The target is an HTH bat-type domain-containing protein from Methanomicrobiales, possibly just one domain of it: MRKLTISLTLGRAFVHFITTTAGFYEKIEVLEILKENAAKGYTLGVARIVLSPGCTLEPARFPPHFRILDTFESHGPEHICLVKVSMPQQFMHLLGWMDMEIIWERPLVFTRETVTFSCTGPEPALEKVVQFAKLLGTVTSVAYEQEDYRGYRLLPQLTEKERLVLATALGSGYYEYPRKISATELAEQLGYSKSTAIEYLRKAENKVIATLVKGDG

The starting design is a three-helix minibinder of 64 residues: SLKLIIFFILSNFIEEIKKKNDYKRLETGIKDVREDAKKYGVDEKIAEIFIELIKFLAEIYLNS

In silico complex, binder last:
Amino acid sequence: MRKLTISLTLGRAFVHFITTTAGFYEKIEVLEILKENAAKGYTLGVARIVLSPGCTLEPARFPPHFRILDTFESHGPEHICLVKVSMPQQFMHLLGWMDMEIIWERPLVFTRETVTFSCTGPEPALEKVVQFAKLLGTVTSVAYEQEDYRGYRLLPQLTEKERLVLATALGSGYYEYPRKISATELAEQLGYSKSTAIEYLRKAENKVIATLVKGDG
Amino acid sequence: SLKLIIFFILSNFIEEIKKKNDYKRLETGIKDVREDAKKYGVDEKIAEIFIELIKFLAEIYLNS
Repeated sequence: MRKLTISLTLGRAFVHFITTTAGFYEKIEVLEILKENAAKGYTLGVARIVLSPGCTLEPARFPPHFRILDTFESHGPEHICLVKVSMPQQFMHLLGWMDMEIIWERPLVFTRETVTFSCTGPEPALEKVVQFAKLLGTVTSVAYEQEDYRGYRLLPQLTEKERLVLATALGSGYYEYPRKISATELAEQLGYSKSTAIEYLRKAENKVIATLVKGDG
Repeated sequence: SLKLIIFFILSNFIEEIKKKNDYKRLETGIKDVREDAKKYGVDEKIAEIFIELIKFLAEIYLNS
């Protein structure tokens, strides 16, 4: 099992036809895949869309098969969106065998001219991925690694209370330097005692740090 | 996934053909893919799967 990272520049067949349709965005990063429904022919995910200078997010400017369902955050030209990609069922079926042997990593990055992605799998399956990449364009980088996927794939399992306390702490500036909110003030916002809020923070922090450092969830 | 990558690129290619009414680009694009497959030593079976995907999407989106 190896990790493959590929960057490619889109080939001559595709570069002339992308510039007009994709002209209002600089980059699309697929951050998460939330659901794949092969029976109904769609994929649901979270994407960061970076717009071109002077553009605003207009969902109707995207192709019909790429639908923006909601916007979670906006920071200047950057928008974090819930996105639905509709694919014909037969298209999903034709390549489904490849996804069975391969763990796909995030982010998947599209610019107007380039694609960058990572995946992990057995060498025969990775060789097929490289061959498809060569048909999409000029492969500018191929990198193989052996041990880097474990911590990336093990997300911490936070309880609902741990998640709420951690999210509130982050949003209120508890983790900033200098700190914008004390543990006492955070507890008051949540309706907890100070000791209860600290307990949930320590549990959440331990799970996140353990996942990041040790790969334990 | 590879499906998302291939679909995003190919569907945009087909959409541009439709918007610009430039259907000759479909044949040119397929020819270029075949030439690139030979040039870069891509397995013939993989190249034909890829060309079938292009034709399949063209049939669906250009005829609707």

The site is a largely hydrophobic surface. The binder's first helix lies across target F14, M87, F91, W104 and F110, its second brings acidic side chains to target R12, and its third runs from target F132 and L135 to P88. All structures and binding effects here are computed, and none has been measured.

If the binder takes on F8G/N12D, its engagement with the target is predicted to be impaired. Binder F8 rests against target F66 and F110, and glycine keeps neither contact. Position 12 only grazes the target before and after, although the salt bridge from binder D36 to target R12 disappears. I suspect the missing ring, together with glycine's poor helix propensity, but the paired edits leave that open.

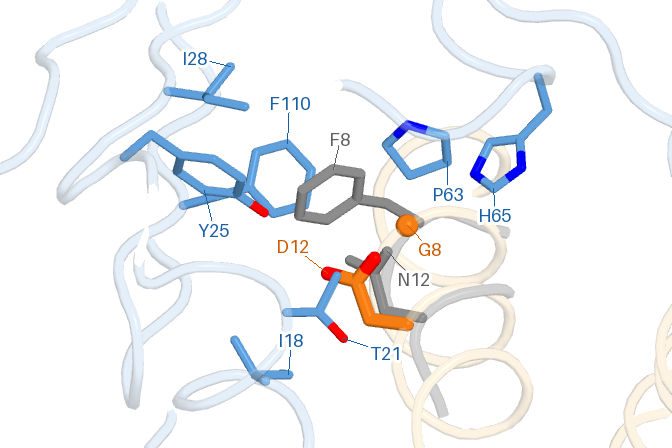
F8G/N12D near target I28, H65 and F110, with old side chains in gray, new ones in orange and target residues in blue. Here and below, any dashes link polar atoms that lie close in one sampled model; the discussion ignores those that don't recur across predictions.

Consider K3D/L4Y. Relative to the working design, still the starting sequence, the predicted affinity is lowered. Binder K3 lies along target M92 and L95 and forms a salt bridge with D99. Aspartate loses M92 and the bridge, and puts a negative charge beside target M87 and L95, plausibly a poor setting for it. Tyrosine keeps the leucine's partners, target T43, V85 and M87, so the contacts show no cost there.

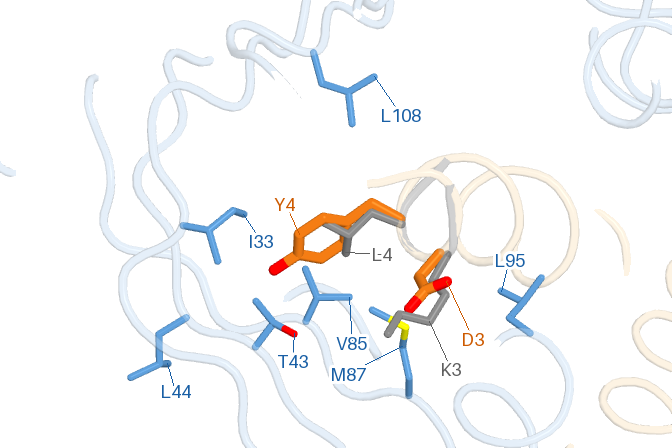
K3D/L4Y among target T43, V85, M87 and L95.

The computed consequence of S1V/A37D is greatly weakened binding. This mutant cannot be placed on the target with confidence, so there are no new contacts to read. In the working design, binder S1 touches target W104 and A37 just reaches L135. A carboxylate beside that leucine could be costly, as could a branched residue at the start of the first helix.

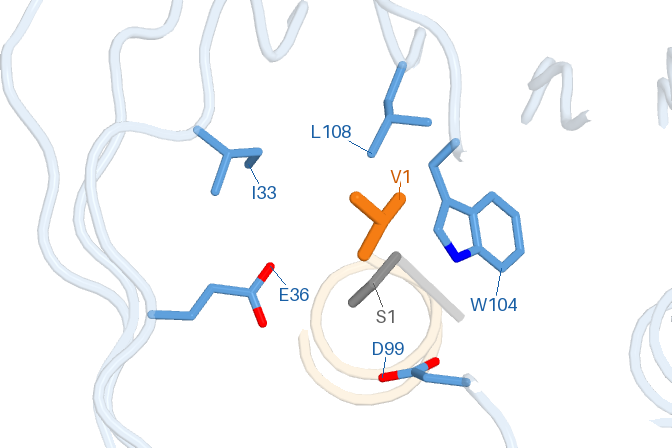
S1V with target E36, D99, W104 and L108.

E16L/D36N renders the binder less potent in the prediction. Leucine at 16 stays against target F17 and adds H16, but gives up T20 and the hydrogen bond to T21. Asparagine at 36 cannot form the salt bridge to target R12, and binder E32's position, here still D32, and E35 lose their packing and salt bridge, respectively, with that arginine. The weakening of this acidic cluster may explain the result.

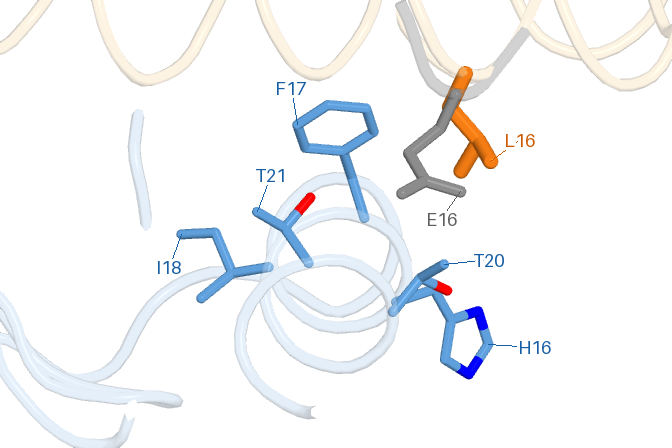
E16L beside target H16, F17, T20 and T21.

I6E/L57F is flagged for a large predicted loss of affinity, and the mutant has no dependable bound arrangement. Binder I6 normally sits among target F91, L95 and F132, where burying a glutamate should be expensive. Binder L57 meets target P88 and F91, and a ring might crowd them, though I find the buried charge the likelier cause.

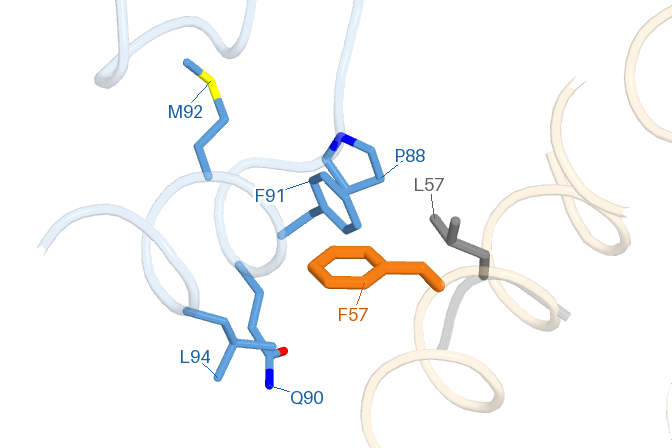
L57F, laid onto the earlier design's pose, near target P88, Q90 and F91.

Under F7H/D32E, modelled binding is better, and this mutant becomes the working design. Histidine keeps target H65, M87 and F91 while giving up the phenylalanine's contacts with V85, S86 and P88. Glutamate at 32 still lies against target R12, but without the salt bridge. Those losses hardly explain a gain. The benefit may come indirectly from the second helix, where binder R25 now hydrogen bonds to the backbone of target R12 and A13, and binder V33 reaches target F14.

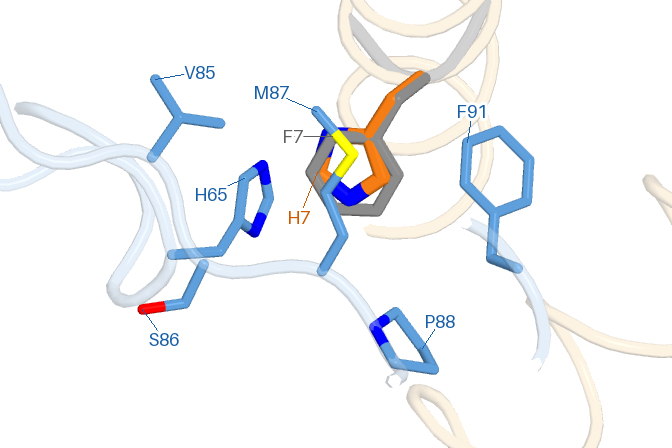
F7H with target H65, V85, M87, P88 and F91.

With K20Y/I49M added, engagement will likely be impaired, going by the prediction. Tyrosine makes firmer contact with target T20 than the lysine does, and methionine at 49 brushes L95 as well as F132. The contacts offer no clear reason for the decline.

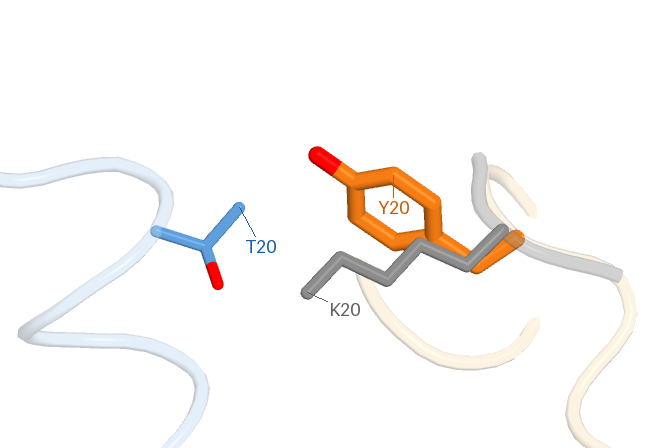
K20Y next to target T20.

Now take L2Y/V33K. Against the working design, computed affinity is sharply lowered. Binder L2 fits among target M98, W104 and F132, whereas tyrosine retains only M98, which suggests that the ring does not fit the same recess. Lysine at 33 keeps target F14 and reaches L135, hydrogen bonding to its backbone, but brings a charge to a nonpolar patch. The backbone hydrogen bonds made by binder R25 are lost too.

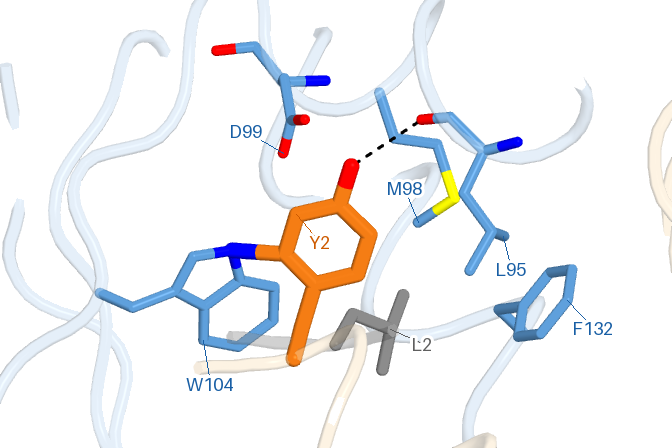
L2Y among target M98, W104 and F132.

The predicted consequence of H7F/L10F is much weaker binding. Restoring phenylalanine at 7 recovers target V85, S86 and P88, and the new ring at 10 meets target F14 as the leucine does. Around it, however, binder V33 loses target F14 and binder I6 loses L136. The bulkier residue at 10 may be displacing its neighbors, but with both edits present this is no clean test of histidine against phenylalanine at 7.

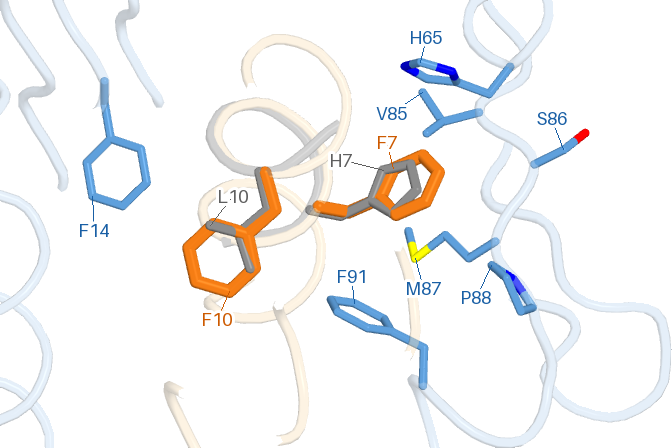
H7F/L10F with target F14, H65, M87 and F91.

E15N/F50S makes the binder far less potent in the model. Binder E15 only skims target P64, so its loss of contact probably matters little. Binder F50, by contrast, fills the space among target F14, F132, L135 and L136, and serine reaches only L135. The binder shifts on the target and the first helix loses contacts with target M87, F91 and L136, as one might expect after removing a central anchor.

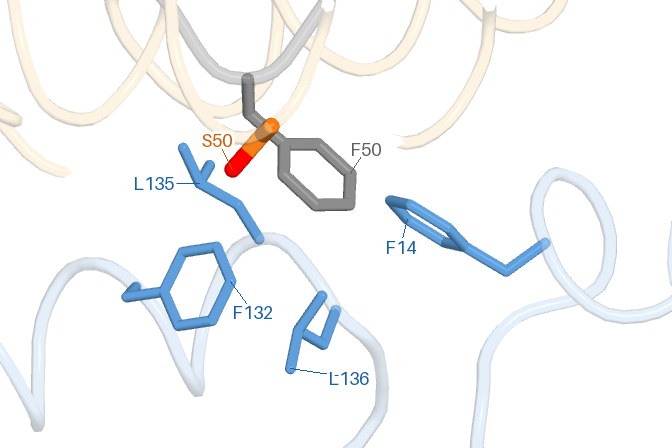
F50S among target F14, F132, L135 and L136.

K3L/Y40D is flagged as making little difference to predicted affinity, and the working design stays as it is. Leucine gives up the lysine's salt bridges, here to target E36 and D99, but keeps M92 and L95 and adds M87 and F91. Extra hydrophobic contact may be compensating for the lost charge pairing. Position 40 touches target K134 only lightly as either tyrosine or aspartate.

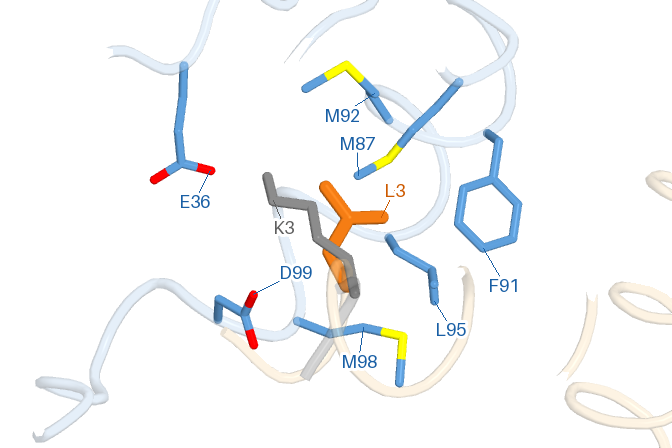
K3L with target E36, M87, M92, L95 and D99.

Under L4S/S11T, computed binding is much worse. Binder L4 covers target I33, T43, V85 and M87, while serine scarcely reaches M87 and presumably leaves a gap. Threonine at 11 stays against target H65 but loses the serine's hydrogen bond to it. Both edits remove something useful-looking, and binder R25 again loses its hold on the target backbone.

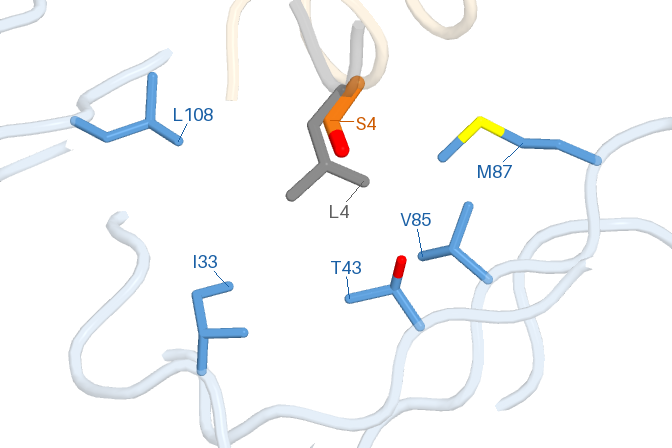
L4S near target I33, T43, V85 and M87.

If the binder takes on S1T/E35T, its engagement is expected to be severely impaired. Threonine at 1 keeps target W104 and adds L108. Threonine at 35 loses the glutamate's salt bridge to target R12, while binder E32 leaves that arginine and V33 leaves target F14. This again points to the acidic cluster, although both mutants with a β-branched residue at 1 fare badly, so that edit may contribute.

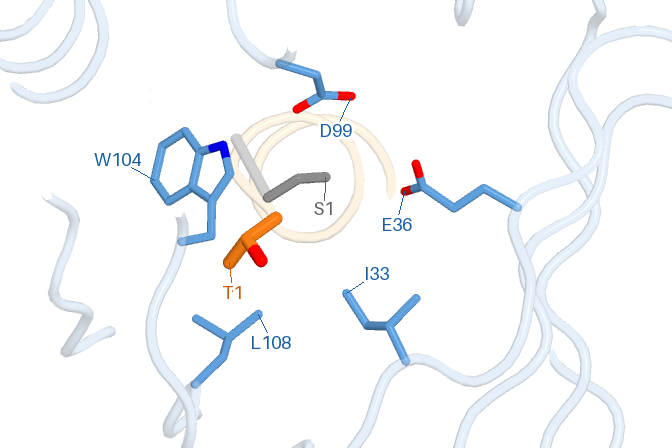
S1T beside target W104 and L108.

Consider I5M/D43S. Relative to the working design, the predicted affinity is greatly lowered. Methionine keeps target L108 and F117 and exchanges W104 for F110 and V115. Serine at 43 preserves the backbone hydrogen bond to target Q131. Nearby, binder S1, L2 and L4 lose target W104, F132 and I33, respectively. The start of the first helix may be seated less well, though the contacts only partly account for so large a drop.

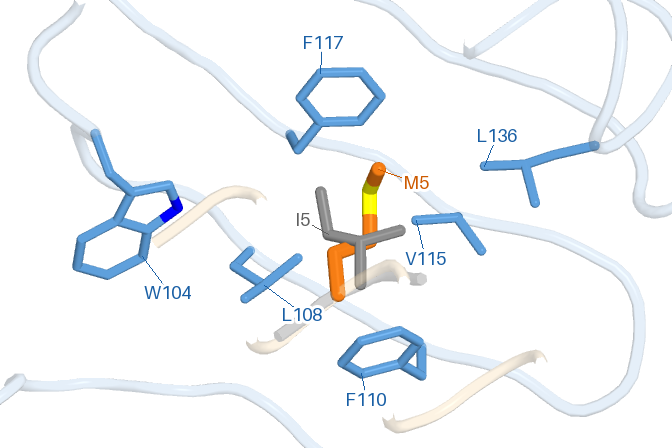
I5M among target W104, L108, F110, V115 and F117.

The modelled consequence of H7W/I9Y is greatly weakened binding. Tryptophan adds target S86 and P88 to the histidine's partners. Binder I9 sits against target L10, F14 and L136, but tyrosine keeps only L10, turning toward F110 and V115 and hydrogen bonding to the backbone of T111. Binder L4 also loses target I33 and T43. The larger rings find new partners, apparently at the expense of the existing fit.

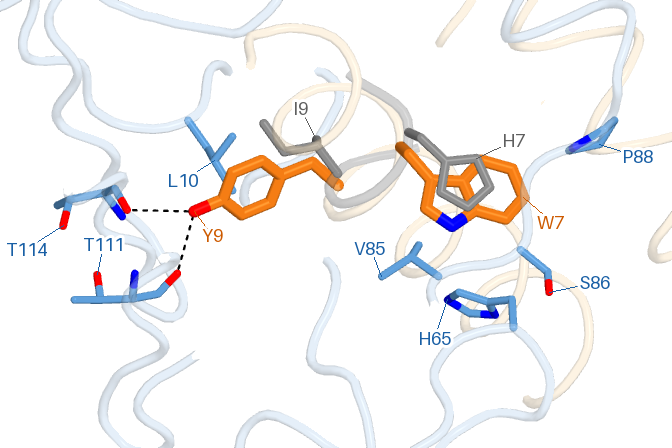
H7W/I9Y with target L10, H65, S86, P88 and T111.

E16D/A37G renders the binder more potent by prediction, and both edits enter the working design. Aspartate keeps target F17 but loses the glutamate's hydrogen bonds to T20 and T21, and glycine, like alanine, only grazes target L135. The contacts do not explain the gain, and neither edit can be credited alone. It does suggest that the T21 hydrogen bond, also lost with E16L, is dispensable.

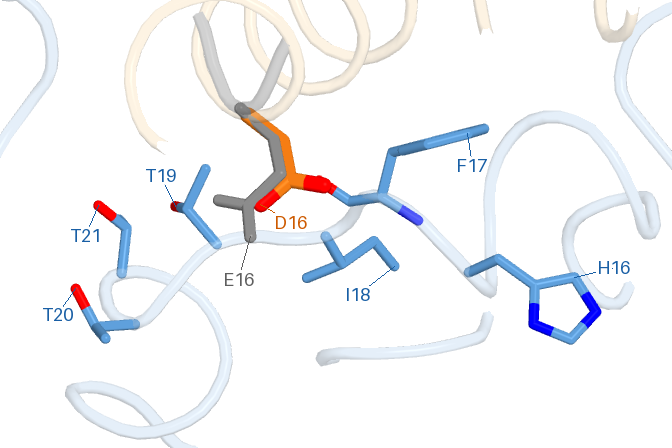
E16D beside target F17, T20 and T21.

L4V/F50Y is flagged for a large loss of computed affinity. Valine loses target I33, T43, V85 and M87 and touches L108 instead. Tyrosine at 50 retains target F132, L135 and L136 but loses F14, perhaps because its hydroxyl is hard to accommodate among nonpolar side chains. Binder I6 also loses target L136. Either edit could be responsible.

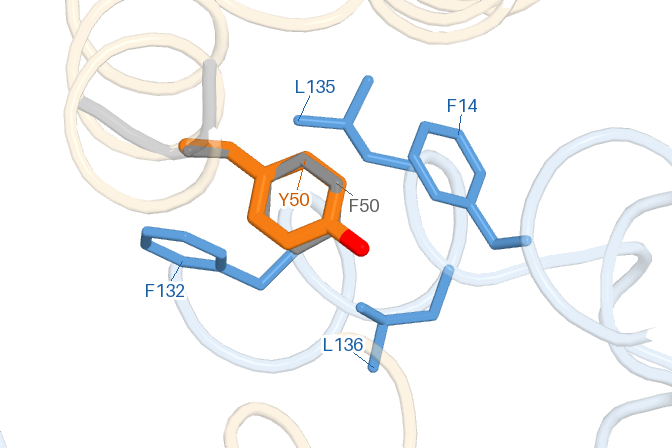
F50Y with target F14, F132, L135 and L136.

The best design overall carries F7H/E16D/D32E/A37G, has a confidently modelled interface, and is predicted to bind better than the starting design: SLKLIIHFILSNFIEDIKKKNDYKRLETGIKEVREDGKKYGVDEKIAEIFIELIKFLAEIYLNS

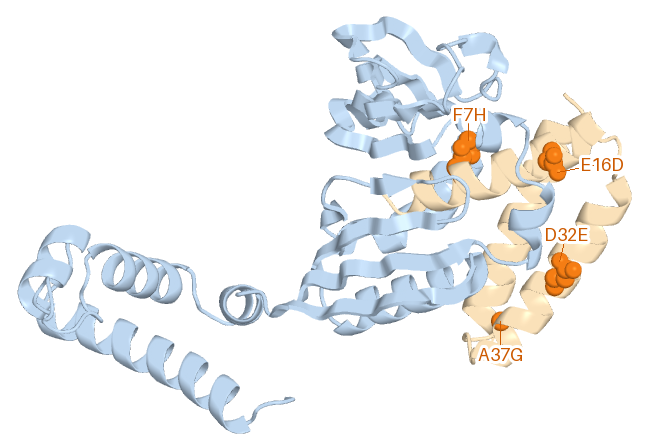
The final complex, with the target in pale blue, the binder in pale orange and side chains that differ from the start as orange spheres.

The predictions favor a closely fitted hydrophobic face on the binder's first helix, though every edit was paired and so each preference is an inference. That means leucine at 2 against target M98, W104 and F132, leucine at 4 against V85 and M87, and isoleucines at 5, 6 and 9 against the L108, F91 and F14 surfaces, respectively. Phenylalanine at 8 covers target F110, while histidine at 7 and serine at 11 meet H65. On the third helix, the favored residue at 50 is phenylalanine, spanning target F14, F132, L135 and L136, with binder L53, F56 and L57 continuing the face toward target F91 and P88.

At the edges, the predictions favor acidic residues at binder 32, 35 and 36 around target R12, a short acid at 16, and a very small residue at 37. Position 3 appears to accept lysine or leucine, both able to lie along target M92 and L95. They disfavor shrinking binder L4, F8 or F50, forcing larger rings into positions 2, 4, 9 or 10, placing charges against the hydrophobic surface, and removing the acids near target R12. Added contacts alone are a poor guide to predicted affinity here, especially when they come at the cost of those already in place.